# Shaping a minibinder against a SnoaL-like polyketide cyclase

The target, a SnoaL-like polyketide cyclase from Thiodiazotropha: MQTPSEIVREWFDRVWNNGEAEFIDVGLAECCELTGLTPQPIQSPSDFHQFHQMMNNLFEDIHVEIDHIMESGESCSGVVTVTGTHRQSGRAIQFQSSFFGRIEEGKICHAINLTDYLSVLVQIGALPADAVEKGLAGESAL

The starting binder, an 81-residue helical minibinder: SEEERESARRFADWVREDREEIKARIASGSPQDLIYIRMLRRKAIKILAKFADDEEMAEARAKLIALLELLDEAEEEHHHH

Predicted structure:
């Protein structure tokens, strides 16, 4: 029987590092709730397949490294570093995401993600480097 | 495919343009910068292998070879104590 951290490590490795999209159906509960990856929550393996395809259409060579991971009970949380190349611009990207996930019956059923998409947008040239500073000051960031 | 060649050319152009920032990341040596540098090396090697005999990719290959030389110099400095 896998621990929560073993399940999460296998999830990142198979789904993202090895591109095994079929593992999505194994690793996620049929009724799940994953927030912080898309504007609306991901609530099924089908929803995750769409997100996974979108990310691979935008970025080449997606790779996930676990920076920190810890578990307690049925929960597993941590920080990952994601690297890849933006296909349209050729620019290399690197960003972090944090997650708090819950495992039930060997499957991920719930997760809260805080993903640094602002950093990605700056790195690919879609936003200026000072976008956050300007926005917090009440100015247009564009 | 032509899409793969264009993607590889864009990457090669970008790493050439970003050379000073790459040097700064090497000098930093932070865990995040090492992850980034490792990704650049792996991608460069993959592209060079895939297009080794493609004459249309000669310019891209030259840029990626220069990147690898830069990265190799940094590795030697860390191992030579």

The site on the target is a stretch of β-strands and their adjoining loops. The strands present His63, Glu65, Thr81, Thr83, Thr85, Gly90, Arg91, Ala92, Gln94 and Gln96. One loop carries the acidic pair Glu60 and Asp61, and another carries Arg87, Gln88 and Ser89. The binder lays its second helix across the strands, while its first helix meets the region from Arg87 to Arg91.

All structures and binding outcomes here are computed predictions, not measurements. Each variant is built on and compared with the parent sequence, meaning the best design so far.

## The strand face and its edge

Against the target, the form carrying W14F and A74G is predicted to perform better than the parent sequence. Binder Trp14, in the first helix, rests against target Gly90 and Arg91. Phe14 keeps both contacts and adds Ala92, while binder Gln32 gains a backbone hydrogen bond to target Gln94. Glycine leaves the strand's backbone exposed, and a compact, nonpolar ring may settle there more easily. Binder position 74, in the third helix, has no lasting target contact, though its contribution cannot be separated out. Both replacements are carried forward.

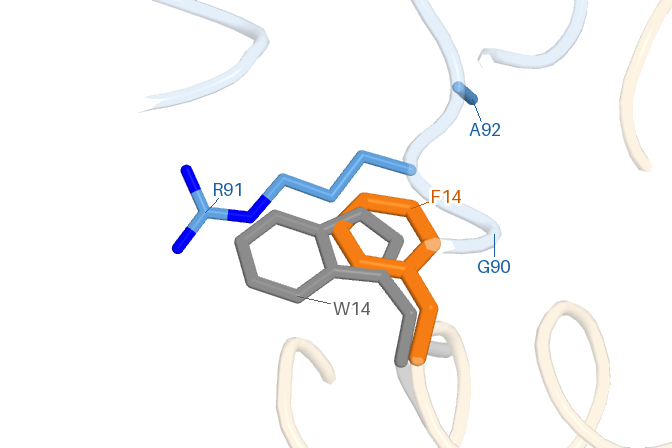
W14F beside target Gly90, Arg91 and Ala92, with the old side chain in gray, the new one in orange and target residues in blue. Here and below, any dashes link polar atoms that lie close in one sampled model; the text goes by what most predictions agree on, which may be fewer bonds.

For the Q32F, I35Y and L40M variant, the predicted strength of binding shrinks sharply. In the parent's second helix, Gln32 hydrogen-bonds to target Thr81 and Gln94, Ile35 lies against Glu65 and Thr81, and Leu40 just grazes Ala92. The variant cannot be placed reliably on the target, so its contacts are unknown. Phenylalanine lacks glutamine's hydrogen-bonding amide, and two new rings may suit this polar patch poorly. The parent sequence stays.

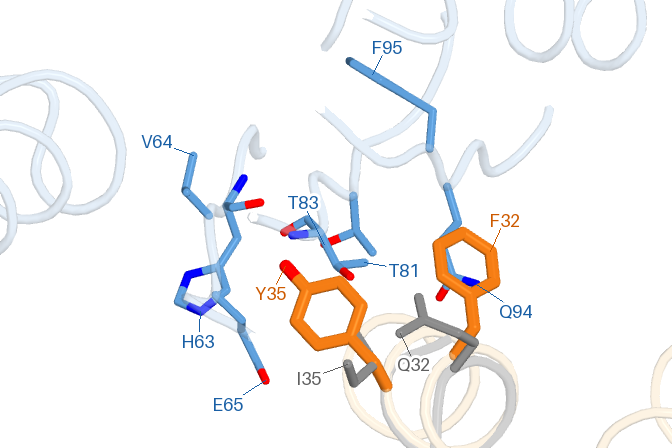
Q32F and I35Y, laid onto the earlier design's pose, near target Glu65, Thr81 and Gln94.

If F11Y, F14N and M39L are introduced into the binder, binding is expected to weaken greatly. In the parent, binder Phe11 brushes target Thr85 and Gly90, Phe14 covers Gly90 through Ala92, and Met39 rests on Thr83 and Ala92. No dependable bound arrangement emerges for the variant. Trading the ring at 14 for a small polar amide is a plausible cause, but the other replacements may share the blame. None is kept.

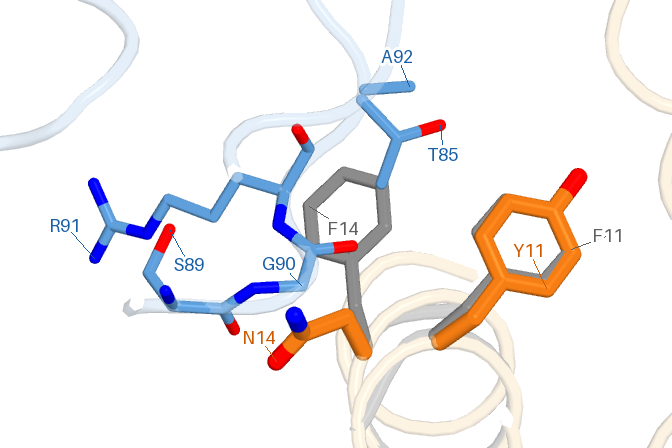
F14N and F11Y, laid onto the earlier design's pose, near target Thr85, Gly90, Arg91 and Ala92.

## The acidic patches

When K43A and L71I are introduced, the modelled complex is weaker. Binder Lys43, in the second helix, forms salt bridges with target Glu60 and Asp61 and leans on Thr85. Ala43 scarcely reaches Asp61 and Thr85, and binder Ser7 loses its hydrogen bond to Glu60. New contacts, from binder Phe11 to target Thr85, Gln32 to Gln94 and Arg42 to His63, do not make up the difference. Since binder position 71 has no steady hold on the target, the likely explanation is that alanine is too short to cover the acidic loop. The variant is dropped.

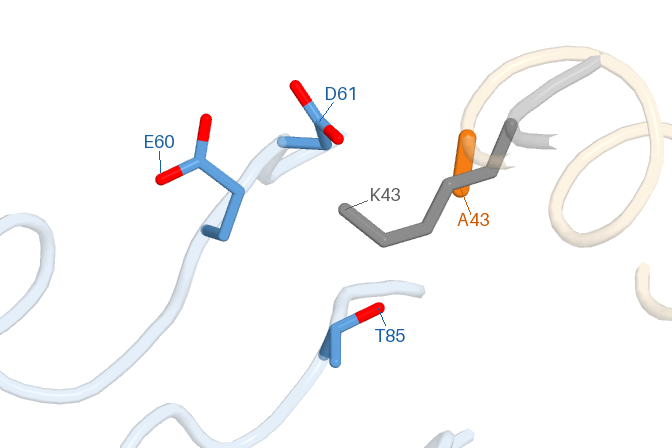
K43A beside target Glu60, Asp61 and Thr85.

As I read the prediction, R10N, I35Y and R38H together are a large loss for binding. Binder Asn10 still touches target Ser89 but lacks arginine's hydrogen bond to the Arg87 backbone, and binder His38 gives up the salt bridge to Glu65. Tyr35 meets the same target residues as isoleucine. Other contacts shift too: binder Phe14 leaves Gly90, and Gln32 trades its backbone bond to Gln94 for a bond to target Asp67. The reach and charge of the arginines probably matter, although neither is tested alone. The parent sequence is unchanged.

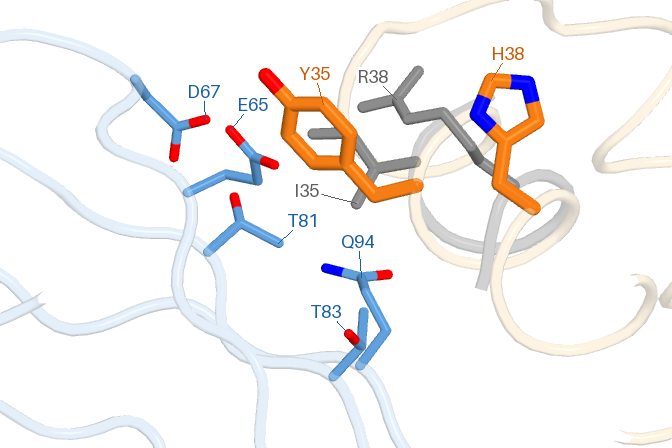
I35Y and R38H beside target Glu65, Asp67 and Thr81.

The pair R5K and K43A is expected to weaken binding. Binder position 5, in the first helix, makes no stable target contact with either side chain. Ala43 again gives up the salt bridges to target Glu60 and Asp61, with the same rearrangements elsewhere. Two losses that share K43A, each with a different companion outside the interface, strengthen the inference that shortening this side chain is costly. Neither replacement is retained.

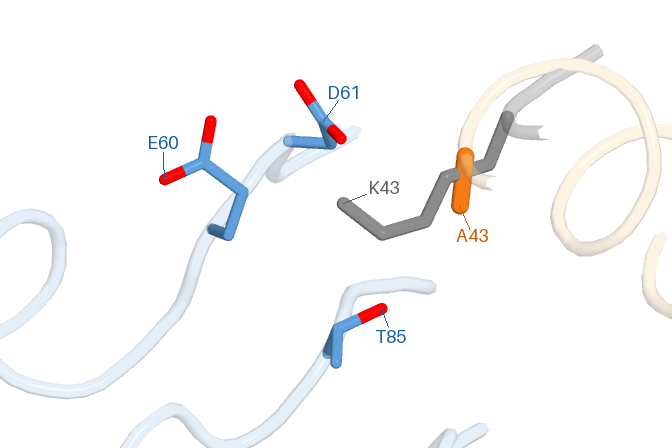
K43A with target Glu60, Asp61 and Thr85.

## Along the two contacting helices

Against the target, the Q32S, Y36F and K46R form performs worse than the parent sequence in the prediction. Binder Ser32 keeps the backbone hydrogen bond to target Gln94 but loses glutamine's bond to Thr81 and its contact with Gln96. Binder Phe36 preserves tyrosine's contacts with Ala92 and Gln94 and adds Ile93, while Arg46 pairs with target Asp61 just as lysine does. The visible losses are at 32, suggesting that serine is too short there, but this is not isolated. The variant is set aside.

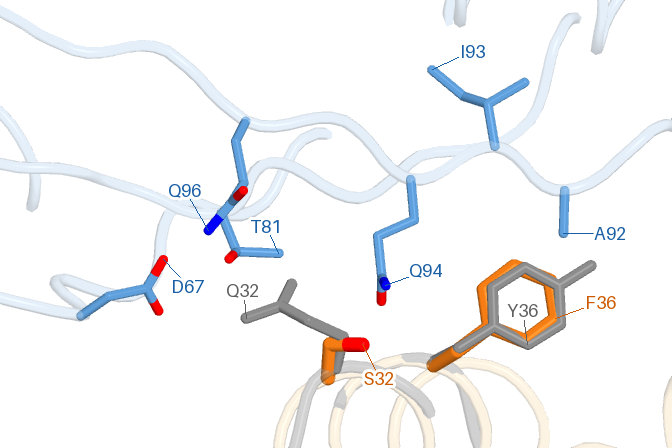
Y36F and Q32S beside target Thr81, Ala92, Ile93, Gln94 and Gln96.

For the F14R and K46R variant, computed binding strength falls steeply. Binder Arg14 still lies on target Gly90 and Arg91 and adds a hydrogen bond to the Ser89 backbone, but it loses Ala92 and brings a positive charge close to Arg91. Binder Arg10 also slips off Ser89, and Gln32 loses its backbone bond to Gln94. With Arg46 maintaining the salt bridge to target Asp61, charge repulsion at 14 is the more likely culprit. A new hydrogen bond need not pay for an unfavorable neighbor. The parent sequence stands.

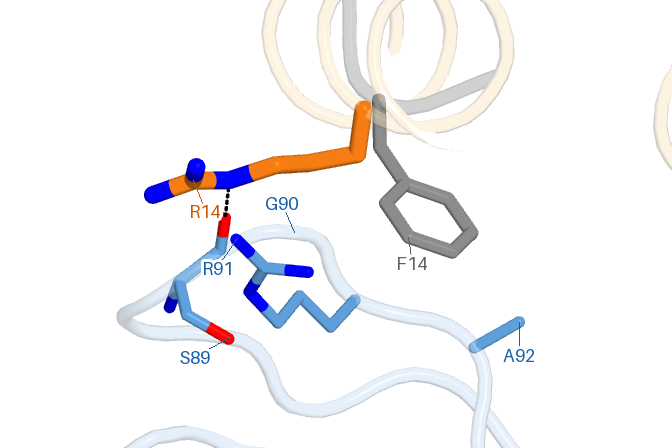
F14R beside target Ser89, Gly90, Arg91 and Ala92.

If E6Q, M39A and A62E are introduced, binding is predicted to improve. Binder Met39, midway along the second helix's contact face, touches target Thr83 and Ala92. Ala39 touches only Thr83, and binder Arg42 now rests on target His63. A small side chain that favors helices may let this one sit more snugly on the strands. Binder positions 6 and 62 make no lasting target contact, but both change charge, so the credit belongs to the set. All three enter the parent sequence.

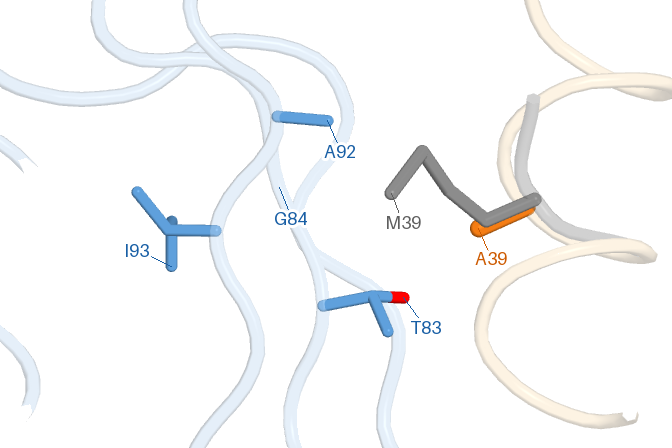
M39A beside target Thr83, Gly84, Ala92 and Ile93.

When R19A and A49T are introduced, the predicted complex is about as tight as before. These binder positions lie in the first and second helices, respectively, and neither engages the target steadily before or after replacement, which fits the neutral outcome. They are not carried forward.

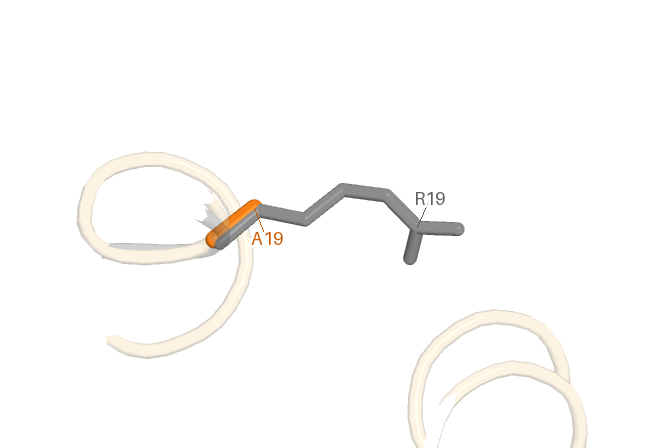
R19A, with no target residue close enough to be drawn.

Judging by the model, F11N, Q32N and A39S amount to a heavy loss for binding. In the parent, binder Phe11 skims target Thr85 and Gly90, Gln32 bonds to Thr81 and Gln94, and Ala39 sits on Thr83. The variant has no trustworthy placement, so contacts cannot explain the result. It may suffer from making two nonpolar positions polar, from shortening the amide side chain at 32, or from both. It is discarded.

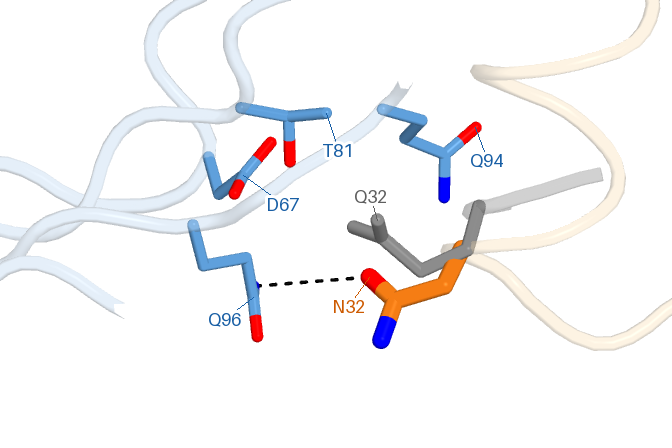
Q32N beside target Asp67, Thr81, Gln94 and Gln96.

## The loops and their neighboring strands

The combination of K43Y, I45V and L71I is expected to improve binding. Binder Tyr43 gives up lysine's salt bridges and instead lies against target Glu60, Asp61 and Thr85. Binder Arg10 gains contact with target Gln88, Phe11 settles on Thr85, and Gln32 adds a hydrogen bond to Gln94, although Ser7 loses its bond to Glu60. Read alongside the K43A variants, this suggests that covering the patch matters more than complementing its charge. Binder positions 45 and 71 remain outside the interface but could contribute indirectly. All three replacements are carried forward.

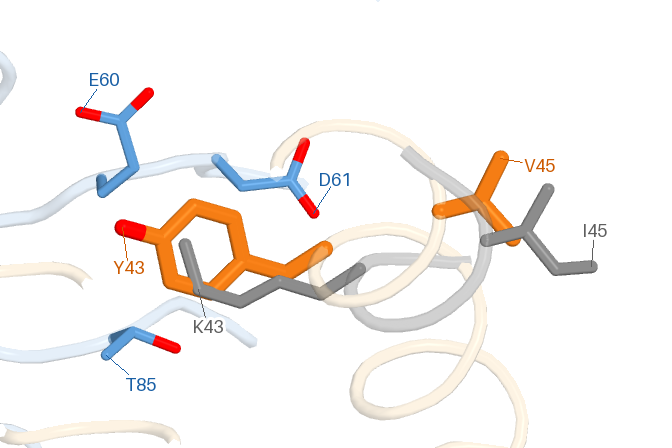
K43Y and I45V, with target Glu60, Asp61 and Thr85.

Against the target, the S30G, Y36F and Y43V form is predicted to perform far worse than the parent sequence. Binder Val43 reaches only target Asp61, and Phe36 keeps its packing but loses the backbone bond to Gln94. Binder Arg42 loses the salt bridge to Asp61 and the hydrogen bond to Thr83 that it makes in the parent. New links from binder Ser7 and Lys46 to Glu60 do not compensate. A short side chain at 43 again looks costly, though Phe36 or a more flexible binder loop at Gly30 could add to the damage. None is kept.

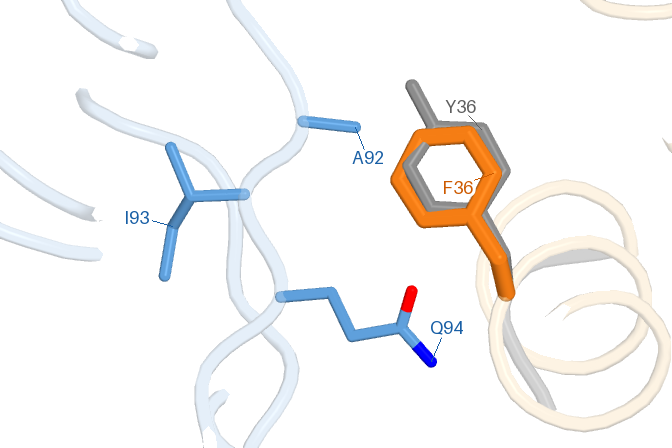
Y36F beside target Ala92, Ile93 and Gln94.

For the F14K, Q32H and K46R variant, the expected strength of binding drops greatly. In the parent, binder Phe14 covers target Gly90 through Ala92, Gln32 bonds to Thr81 and Gln94, and Lys46 pairs with Asp61. How the variant would dock is unresolved. Lysine at 14 could repel target Arg91, as suspected for arginine, and histidine may not reproduce glutamine's bonding geometry. The parent sequence is retained.

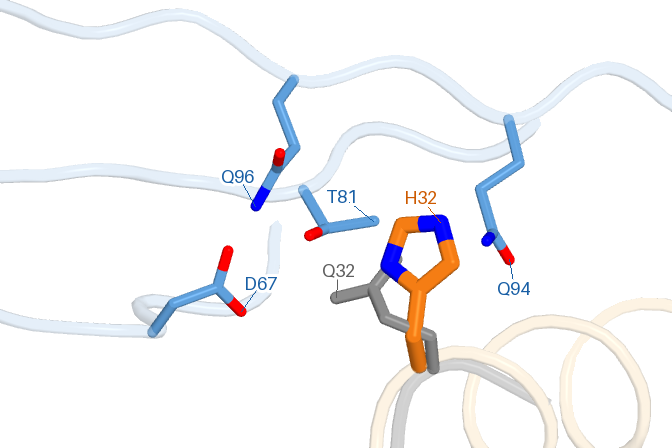
Q32H beside target Asp67, Thr81, Gln94 and Gln96.

If R10Q, Y36M and R38Y are introduced, modelled binding weakens severely. These replacements remove the binder arginine that bonds to the backbone of target Arg87 and Gln88, the ring lying over Ala92 and Gln94, and the charge paired with Glu65. No reliable complex is available to inspect, but disturbing such widely spaced contacts together could well dislodge the binder. The variant goes no further.

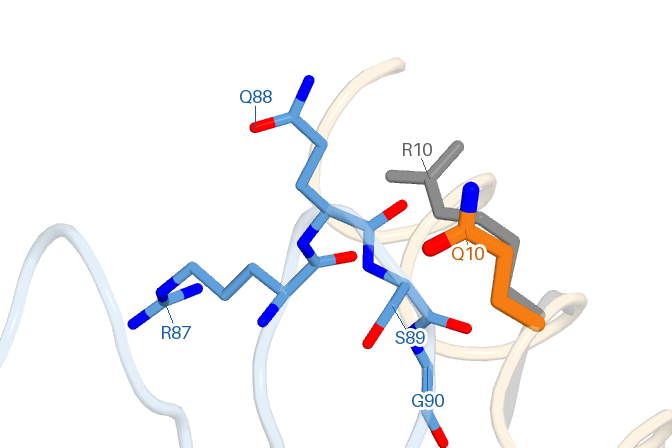
R10Q, laid onto the earlier design's pose, near target Arg87, Gln88, Ser89 and Gly90.

When R10Y, F11E and Y43W are introduced, the complex is predicted to be much weaker. The parent uses Arg10 to hold the target's Arg87 loop, Phe11 to touch Thr85, and Tyr43 to cover Glu60, Asp61 and Thr85. The variant's position is too uncertain to assign contacts. Tyrosine lacks arginine's array of hydrogen-bond donors, glutamate puts a charge at a packing position, and tryptophan may be too bulky, so any of them could contribute. None is adopted.

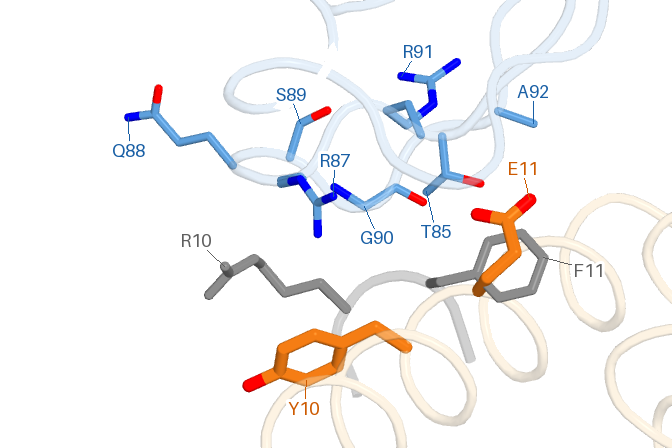
R10Y and F11E beside target Thr85, Arg87, Gln88, Ser89 and Gly90.

## The interface as a whole

The best design carries E6Q, W14F, M39A, K43Y, I45V, A62E, L71I and A74G. It is predicted to bind far better than the starting binder, and its interface is modelled with confidence.

Its sequence: SEEERQSARRFADFVREDREEIKARIASGSPQDLIYIRALRRYAVKILAKFADDEEMAEAREKLIALLELIDEGEEEHHHH

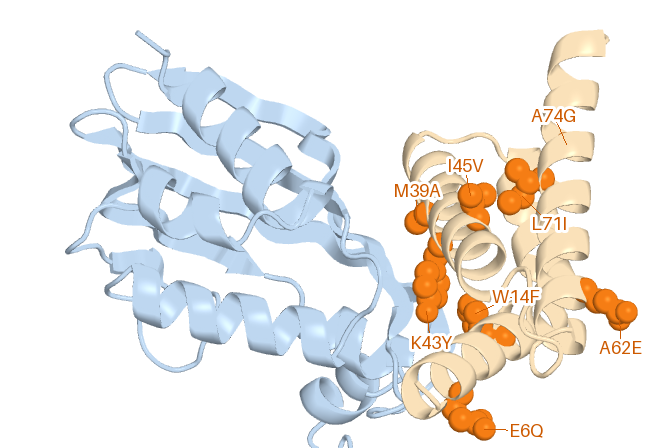
The whole final complex, with the target in pale blue, the binder in pale orange and side chains that differ from the start as orange spheres.

On the binder's first helix, the predictions favor arginine at 10 to reach the backbone of target Arg87 and Gln88, and nonpolar rings at 11 and 14 to cover Thr85 and Gly90 through Ala92. On the second helix, they favor glutamine at 32 for hydrogen bonds to target Thr81 and Gln94, isoleucine at 35 and tyrosine at 36 for packing along the strands, and a small alanine at 39 over Thr83. Binder Arg38 complements target Glu65, while Arg42 and Lys46 complement Asp61. At binder position 43, the favored side chain is long enough to span target Glu60, Asp61 and Thr85, with tyrosine in the best design.

The predictions argue against a positive charge at binder position 14, short side chains at 32 or 43, polar replacements for the phenylalanines, and loss of the arginines at 10 and 38. Because every variant combines replacements, each preference is an inference. Together they point to a binder that covers the strands with close-fitting side chains and reaches the surrounding polar groups with long ones.